User: What surface does this 64-residue minibinder cover on the Fe2OG dioxygenase domain of an Arabidopsis thaliana gibberellin 20-oxidase-like protein?

Target: CHGYFRINNYTIPSDQEDDHHNGDEQDLIEGLGMHTDMSCITIVDQDDIGGLQVRTRDGIGLMDINPKDEALVVNVGDLLHAWTNGRLRSSQHRVILKRRGFVGNRFSLAFFWCF

Starting binder: MRRYFYVIFEADEGSDARKFRDEDGDHVVRVREGDDVVILILSSIGDKVHVKIEYDNEVLEFTA

Structure prediction before any mutation:
């Protein structure tokens, strides 16, 4: 089993203007829906757009993982969860894009390592 | 250094999960439940990241 890199690119599918915003910042689009990684460890280097969210420990809310220079995000994957007999468990996460004010692409470089 | 690790994981409510820097300055995540201990160690080596995971007298290790 090996590690491999993937370049992720998220764009807003805006072929029409549905769902007028009724509030302040509620116009959000999921670039990548809620999931856990099936890797052992995933190392992510995201750009400065942001949008990575992680489910909080109480299972109810979401926490933003804001980009910072020189910071890497290290996700525990489902394989490590199994290998550690549940002691290190993967967290659900997603990538969102704000429909209003965002034009272009969101990139990240991910390294997935599997046993 | 400039490398910072934002480690995302969960652990059972009854376990003792800690994040700290060890003597070498490496990022450590330790999850303990009784005698059952998992240790995840992250360090920067130049432009690369080294990952070491210890559990049940086994070690997983790689550099990315």
């Amino acid at each position: 089993c090996h590690g491999y890199f993937r370049i992720n690119n998220y764009t807003i599918p805006s072929d029409q203007e549905d769902d007028h915003h009724n509030g302040d910042e509620q116009d959000l689009i999921e670039g990548l829906g809620m999931h856990t990684d099936m890797s052992c460890i995933t190392i992510v280097d995201q750009d400065d757009i942001g949008g990575l969210q992680v489910r909080t420990r109480d299972g109810i809310g979401l926490m933003d993982i804001n980009p910072k220079d020189e910071a890497l995000v290290v996700n525990v994957g489902d394989l490590l969860h199994a290998w550690t007999n549940g002691r290190l468990r993967s967290s659900q996460h997603r990538v969102i894009l704000k429909r209003r004010g965002f034009v272009g692409n969101r990139f990240s470089l991910a390294f997935f390592w599997c046993f | 250094m400039r490398r910072y690790f934002y480690v995302i994981f969960e652990a059972d409510e009854g376990s003792d999960a800690r994040k700290f820097r060890d003597e070498d300055g490496d990022h450590v995540v330790r999850v303990r439940e009784g005698d059952d201990v998992v240790i995840l160690i992250l360090s920067s080596i130049g432009d690369k990241v080294h990952v070491k995971i210890e559990y049940d007298n086994e070690v997983l290790e790689f550099t990315a």

Reply: It covers an exposed strand and a neighbouring hydrophobic patch. The binder's first strand pairs with the backbone of target Leu72 to Val76, while its later strands cover target Leu80, Trp83, Phe111 and Trp113. Acidic binder residues meet target Arg87 and Arg89. All structures and binding effects here are predicted, not measured.

User: Does lysine in place of binder Glu58 leave binding unchanged?

Reply: Yes, predicted binding is essentially unchanged. Either side chain rests against target Trp83, suggesting that charge matters little here. The starting sequence remains the working design.

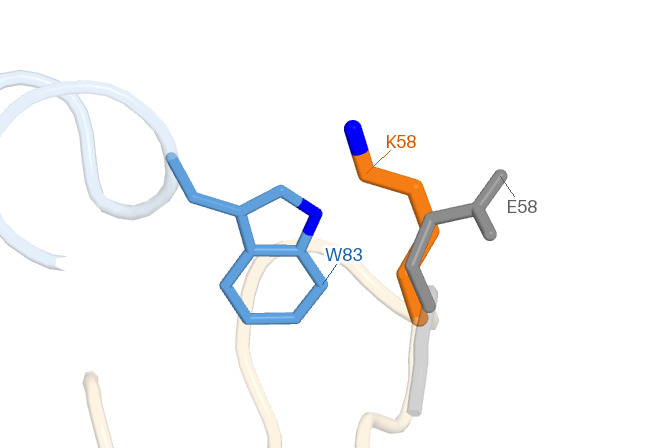
Lysine (orange) in place of binder Glu58 (gray), beside target Trp83 (blue). The close-ups each come from a single predicted structure, whose polar contacts are dashed; the text goes by what most predictions agree on, which may be fewer bonds.

User: What's the likely effect of alanine in place of binder Val31?

Reply: Likely a large loss in binding, so valine stays. Valine only grazes target Arg87 and Leu88. Alanine contacts that arginine, but binder Leu60 loses target Trp113. Valine may support the binder's sheet, though the contacts hardly explain so large a drop.

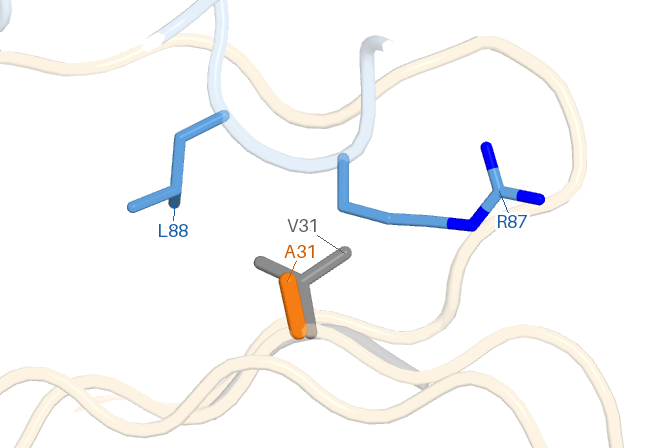
Alanine in place of binder Val31, near target Arg87 and Leu88.

User: Glutamate in place of binder Lys19 would impair recognition of the target. True?

Reply: Not true; predicted recognition improves, and this becomes the working design. Neither residue makes a stable target contact from the second strand. Elsewhere, binder Glu10 gains a hydrogen bond to target Ser91, and binder Phe62 reaches target Ile43, so the benefit may be indirect.

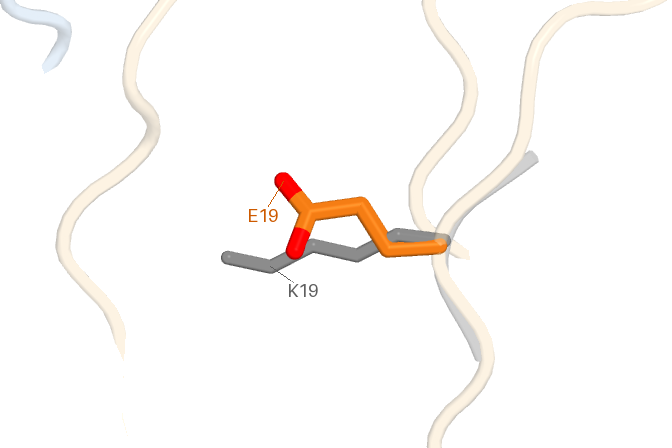
Glutamate in place of binder Lys19, with no target residue close enough to show.

User: Should asparagine in place of binder Ile8 be considered a gain-of-binding variant?

Reply: Yes, it gains predicted binding and is carried forward. This first-strand position gives up contact with target Ile65 and Val73 but keeps its backbone pairing. It adds hydrogen bonds to target Asn75 and, through its backbone, Ser91. A polar side chain apparently suits these polar neighbours.

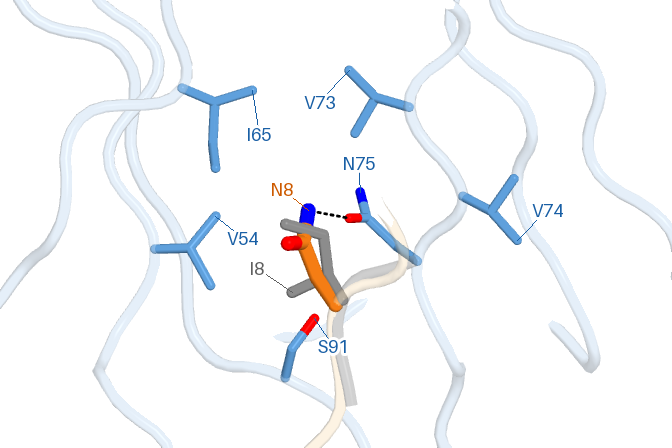
Asparagine in place of binder Ile8, among target Ile65, Val73, Asn75 and Ser91.

User: Explain briefly how methionine in place of binder Val7, with glutamate in place of Phe9, changes binding.

Reply: The pair sharply erodes predicted binding and is dropped. No reliable bound arrangement emerges. Binder Phe9 otherwise lies against target Arg57, Val76 and Leu88, a partly greasy site that may disfavor a carboxylate, but neither substitution can be blamed alone.

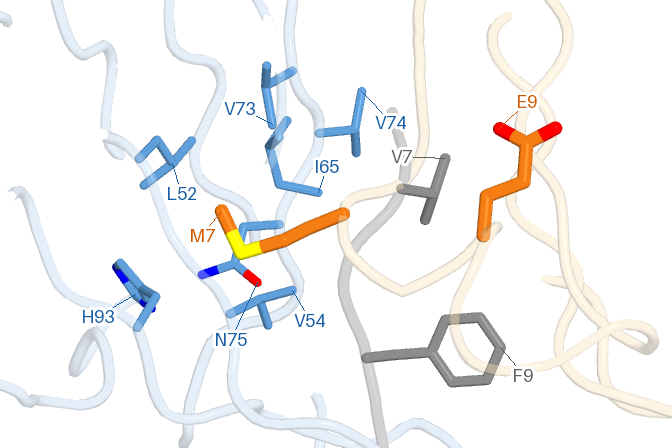
Methionine and glutamate in place of binder Val7 and Phe9, with target Val73, Val74 and Asn75.

User: Does proline in place of binder Asn8 leave binding unchanged?

Reply: No, modelled binding goes down, so asparagine stays. Backbone bonds to target Val74 and Val76 disappear, as does the bond to Asn75. Proline lacks an amide hydrogen, which probably disrupts the strand pairing.

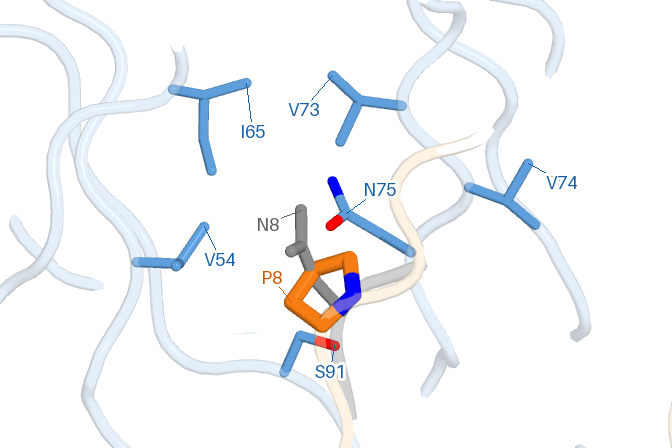
Proline in place of binder Asn8, near target Val73, Val74 and Asn75.

User: What's the likely effect of arginine in place of binder Glu58?

Reply: Likely no real change, and glutamate stays. Arginine still leans on target Trp83 and adds a hydrogen bond to its backbone, without evident benefit.

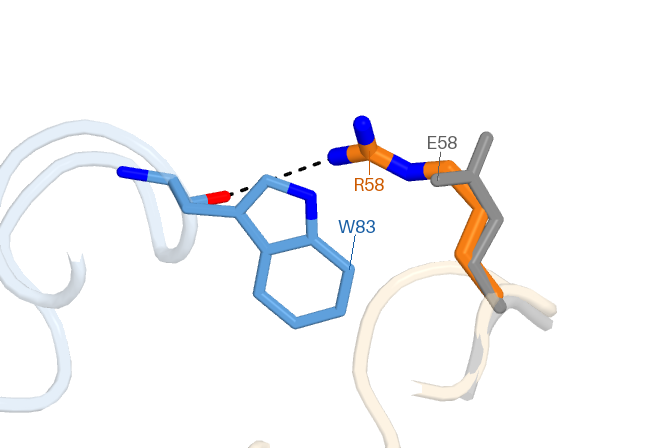
Arginine in place of binder Glu58, beside target Trp83.

User: Lysine in place of binder Val7, with tryptophan in place of Glu33, would impair recognition. True?

Reply: True, predicted recognition suffers badly, and neither is kept. The binder cannot be placed with confidence. Removing its Glu33 salt bridge to target Arg87 could hurt, as could a charge near target Val74; this variant cannot separate the two.

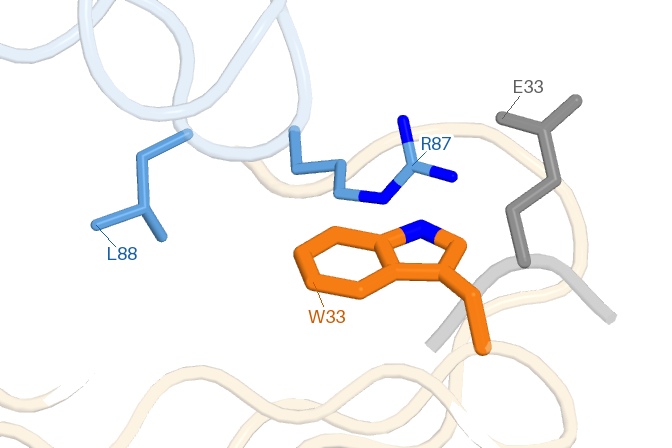
Tryptophan in place of binder Glu33, with target Arg87 and Leu88.

User: Is threonine in place of binder Asn8 a gain-of-binding variant?

Reply: No, it is predicted to be neutral, so asparagine remains. Threonine preserves the backbone pairing and the hydrogen bond to target Asn75, supporting the idea that a small polar residue fits here.

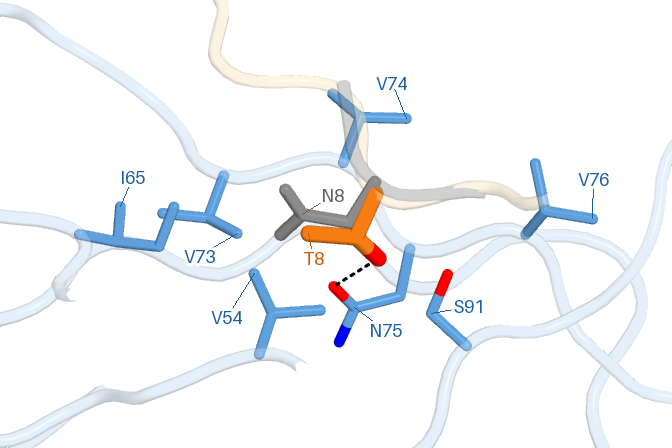
Threonine in place of binder Asn8, near target Val74, Asn75 and Val76.

User: How does tyrosine in place of binder Asp36, with isoleucine in place of Val51, change binding?

Reply: It leaves computed binding about as is, and neither is adopted. Tyrosine touches target Arg87 without aspartate's salt bridge, while isoleucine sits more firmly against target Ile43. The loss and gain may offset each other.

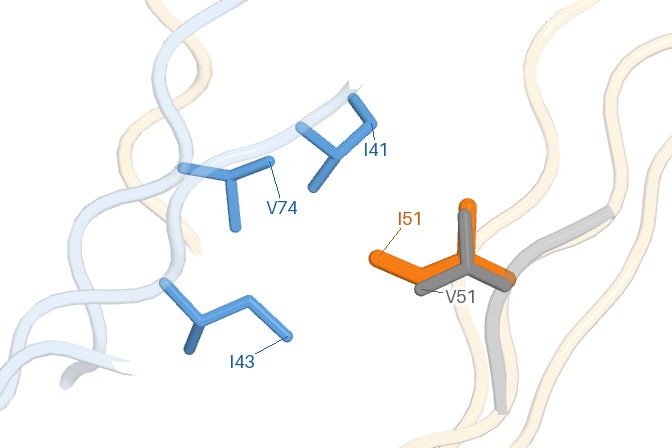
Isoleucine in place of binder Val51, near target Ile41, Ile43 and Val74.

User: Does lysine in place of binder Tyr55 leave binding unchanged?

Reply: Yes, expected binding is much the same, and tyrosine stays. Lysine loses the hydrogen bond to target Thr84's backbone and contact with Asn85 and Arg87. It still lies along target Trp83 and Thr84, which may suffice.

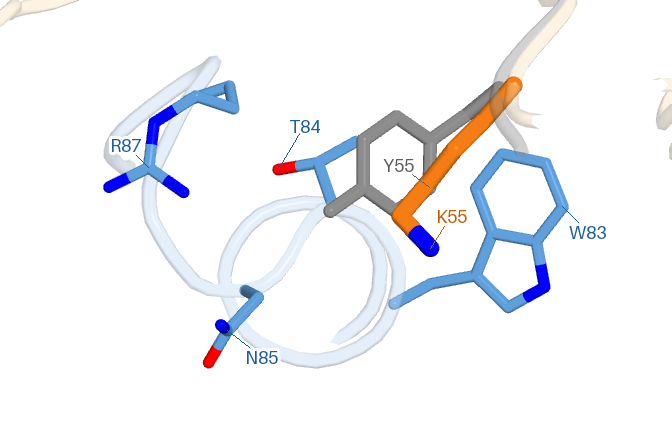
Lysine in place of binder Tyr55, beside target Trp83, Thr84, Asn85 and Arg87.

User: What's the likely effect of tyrosine in place of binder Arg3, with threonine in place of Val51?

Reply: Likely little change, so the working design stands. Tyrosine keeps contact with target Leu72 and adds Glu70. Threonine, like valine, only brushes target Ile41 and Ile43.

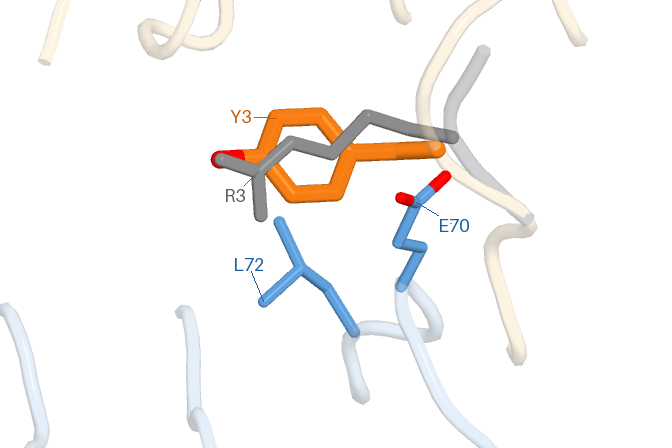
Tyrosine in place of binder Arg3, beside target Glu70 and Leu72.

User: Lysine in place of binder Arg2 would impair recognition. True?

Reply: Not true; predicted recognition stays steady, and arginine is retained. Both are positively charged, and neither holds a lasting target contact from this loop.

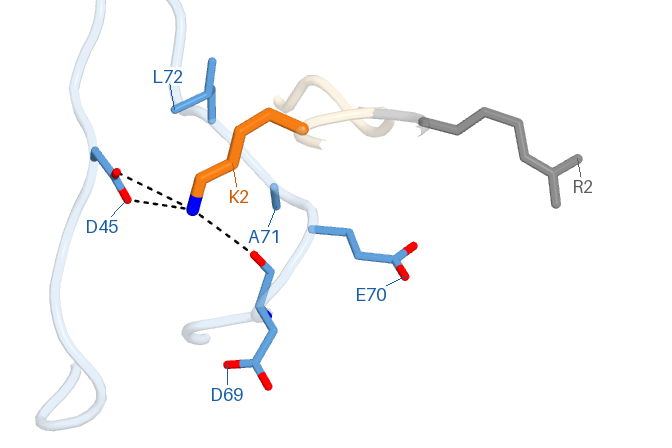
Lysine in place of binder Arg2, with the old binder overlaid on the new pose, near target Asp69 and Glu70.

User: Should leucine in place of binder Phe9 count as a gain-of-binding variant?

Reply: No, its modelled effect is neutral, and phenylalanine stays. Leucine retains target Arg57 and Val76 but loses Leu88, which binder Val31 now contacts. An aromatic ring seems dispensable here.

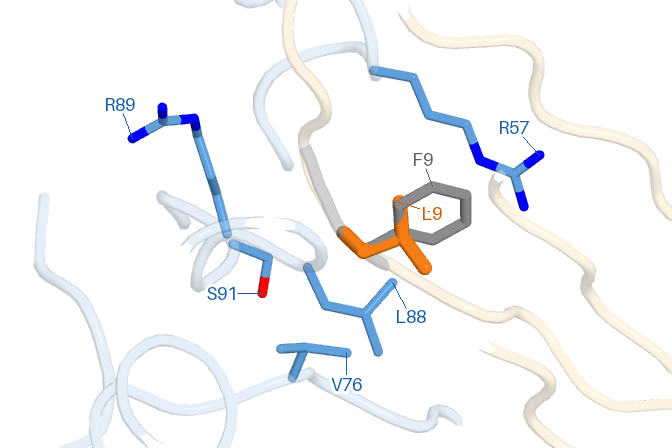
Leucine in place of binder Phe9, among target Arg57, Val76 and Leu88.

User: Explain briefly how phenylalanine in place of binder Val7 changes binding.

Reply: It erodes predicted binding and is discarded. Valine only skims target Arg57 and Val74, whereas the ring presses against Val74 and Val76. However, binder Val38, Tyr55 and Phe62 lose target Thr84, Arg87 and Ile43, respectively, suggesting that the bulk unsettles packing elsewhere.

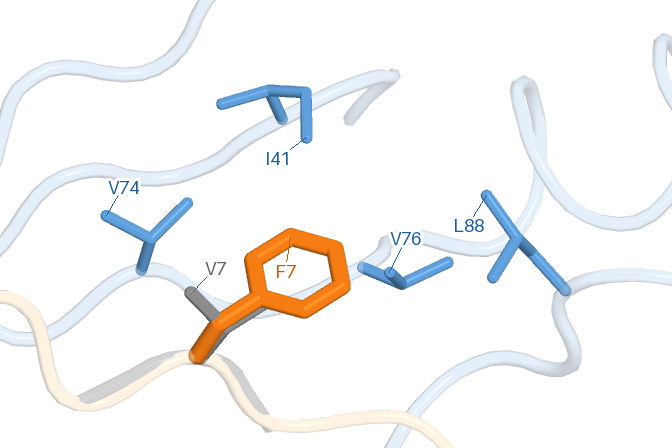
Phenylalanine in place of binder Val7, near target Ile41, Val74, Val76 and Leu88.

User: Does valine in place of both binder Ala11 and Ala17 leave binding unchanged?

Reply: No, predicted binding goes up, and both join the working design. Binder Ala11 only grazes target Arg57 and Arg87, whereas Val11 pairs backbone to backbone with Arg57. Binder Val17 brushes that arginine, where alanine has no stable contact. Binder Val7 and Glu10 also gain hydrogen bonds to target Arg57 and Gln92, respectively. The valines may steady the binder's loop, but neither earns the credit alone.

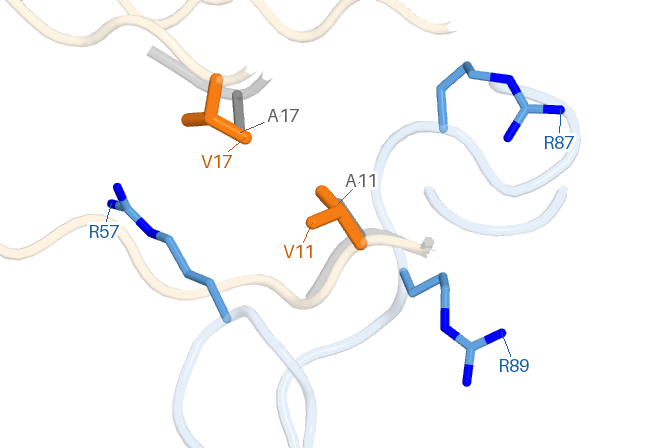
Valines in place of binder Ala11 and Ala17, with target Arg57, Arg87 and Arg89.

User: Which design is best overall?

Reply: The one carrying Asn8, Val11, Val17 and Glu19: MRRYFYVNFEVDEGSDVREFRDEDGDHVVRVREGDDVVILILSSIGDKVHVKIEYDNEVLEFTA

Its predicted binding is far better than the starting binder's, with a confidently modelled interface. Here binder Glu19 also forms a salt bridge with target Arg57.

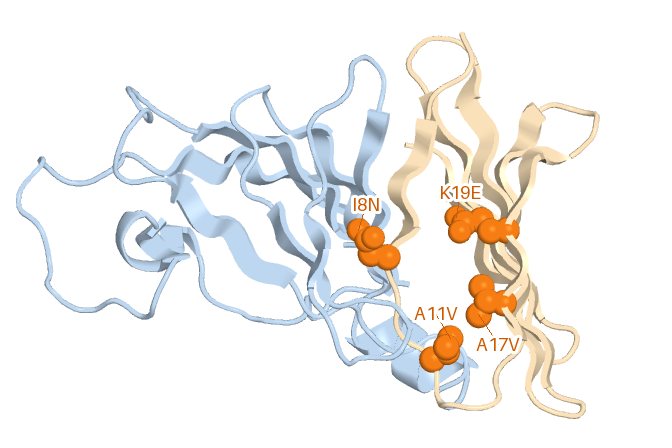
The final complex, with the target pale blue, the binder pale orange and the substituted side chains as orange spheres.

User: What does this target want from a binder?

Reply: The predictions favor backbone pairing through binder positions 4, 6 and 8, with asparagine or threonine at 8 to hydrogen-bond with target Asn75. They favor phenylalanine or leucine at binder position 9, glutamate at 19, and valines together at 11 and 17.

In the best model, binder Ile53, Leu60 and Phe62 cover the hydrophobic patch, while Asp12, Glu33 and Asp36 pair with target Arg87, though no variant isolates their contributions. Binder positions 2, 55 and 58 tolerate the basic side chains tried.

The predictions argue against proline at binder position 8, phenylalanine at 7 and alanine at 31. They also disfavor methionine at 7 with glutamate at 9, and lysine at 7 with tryptophan at 33.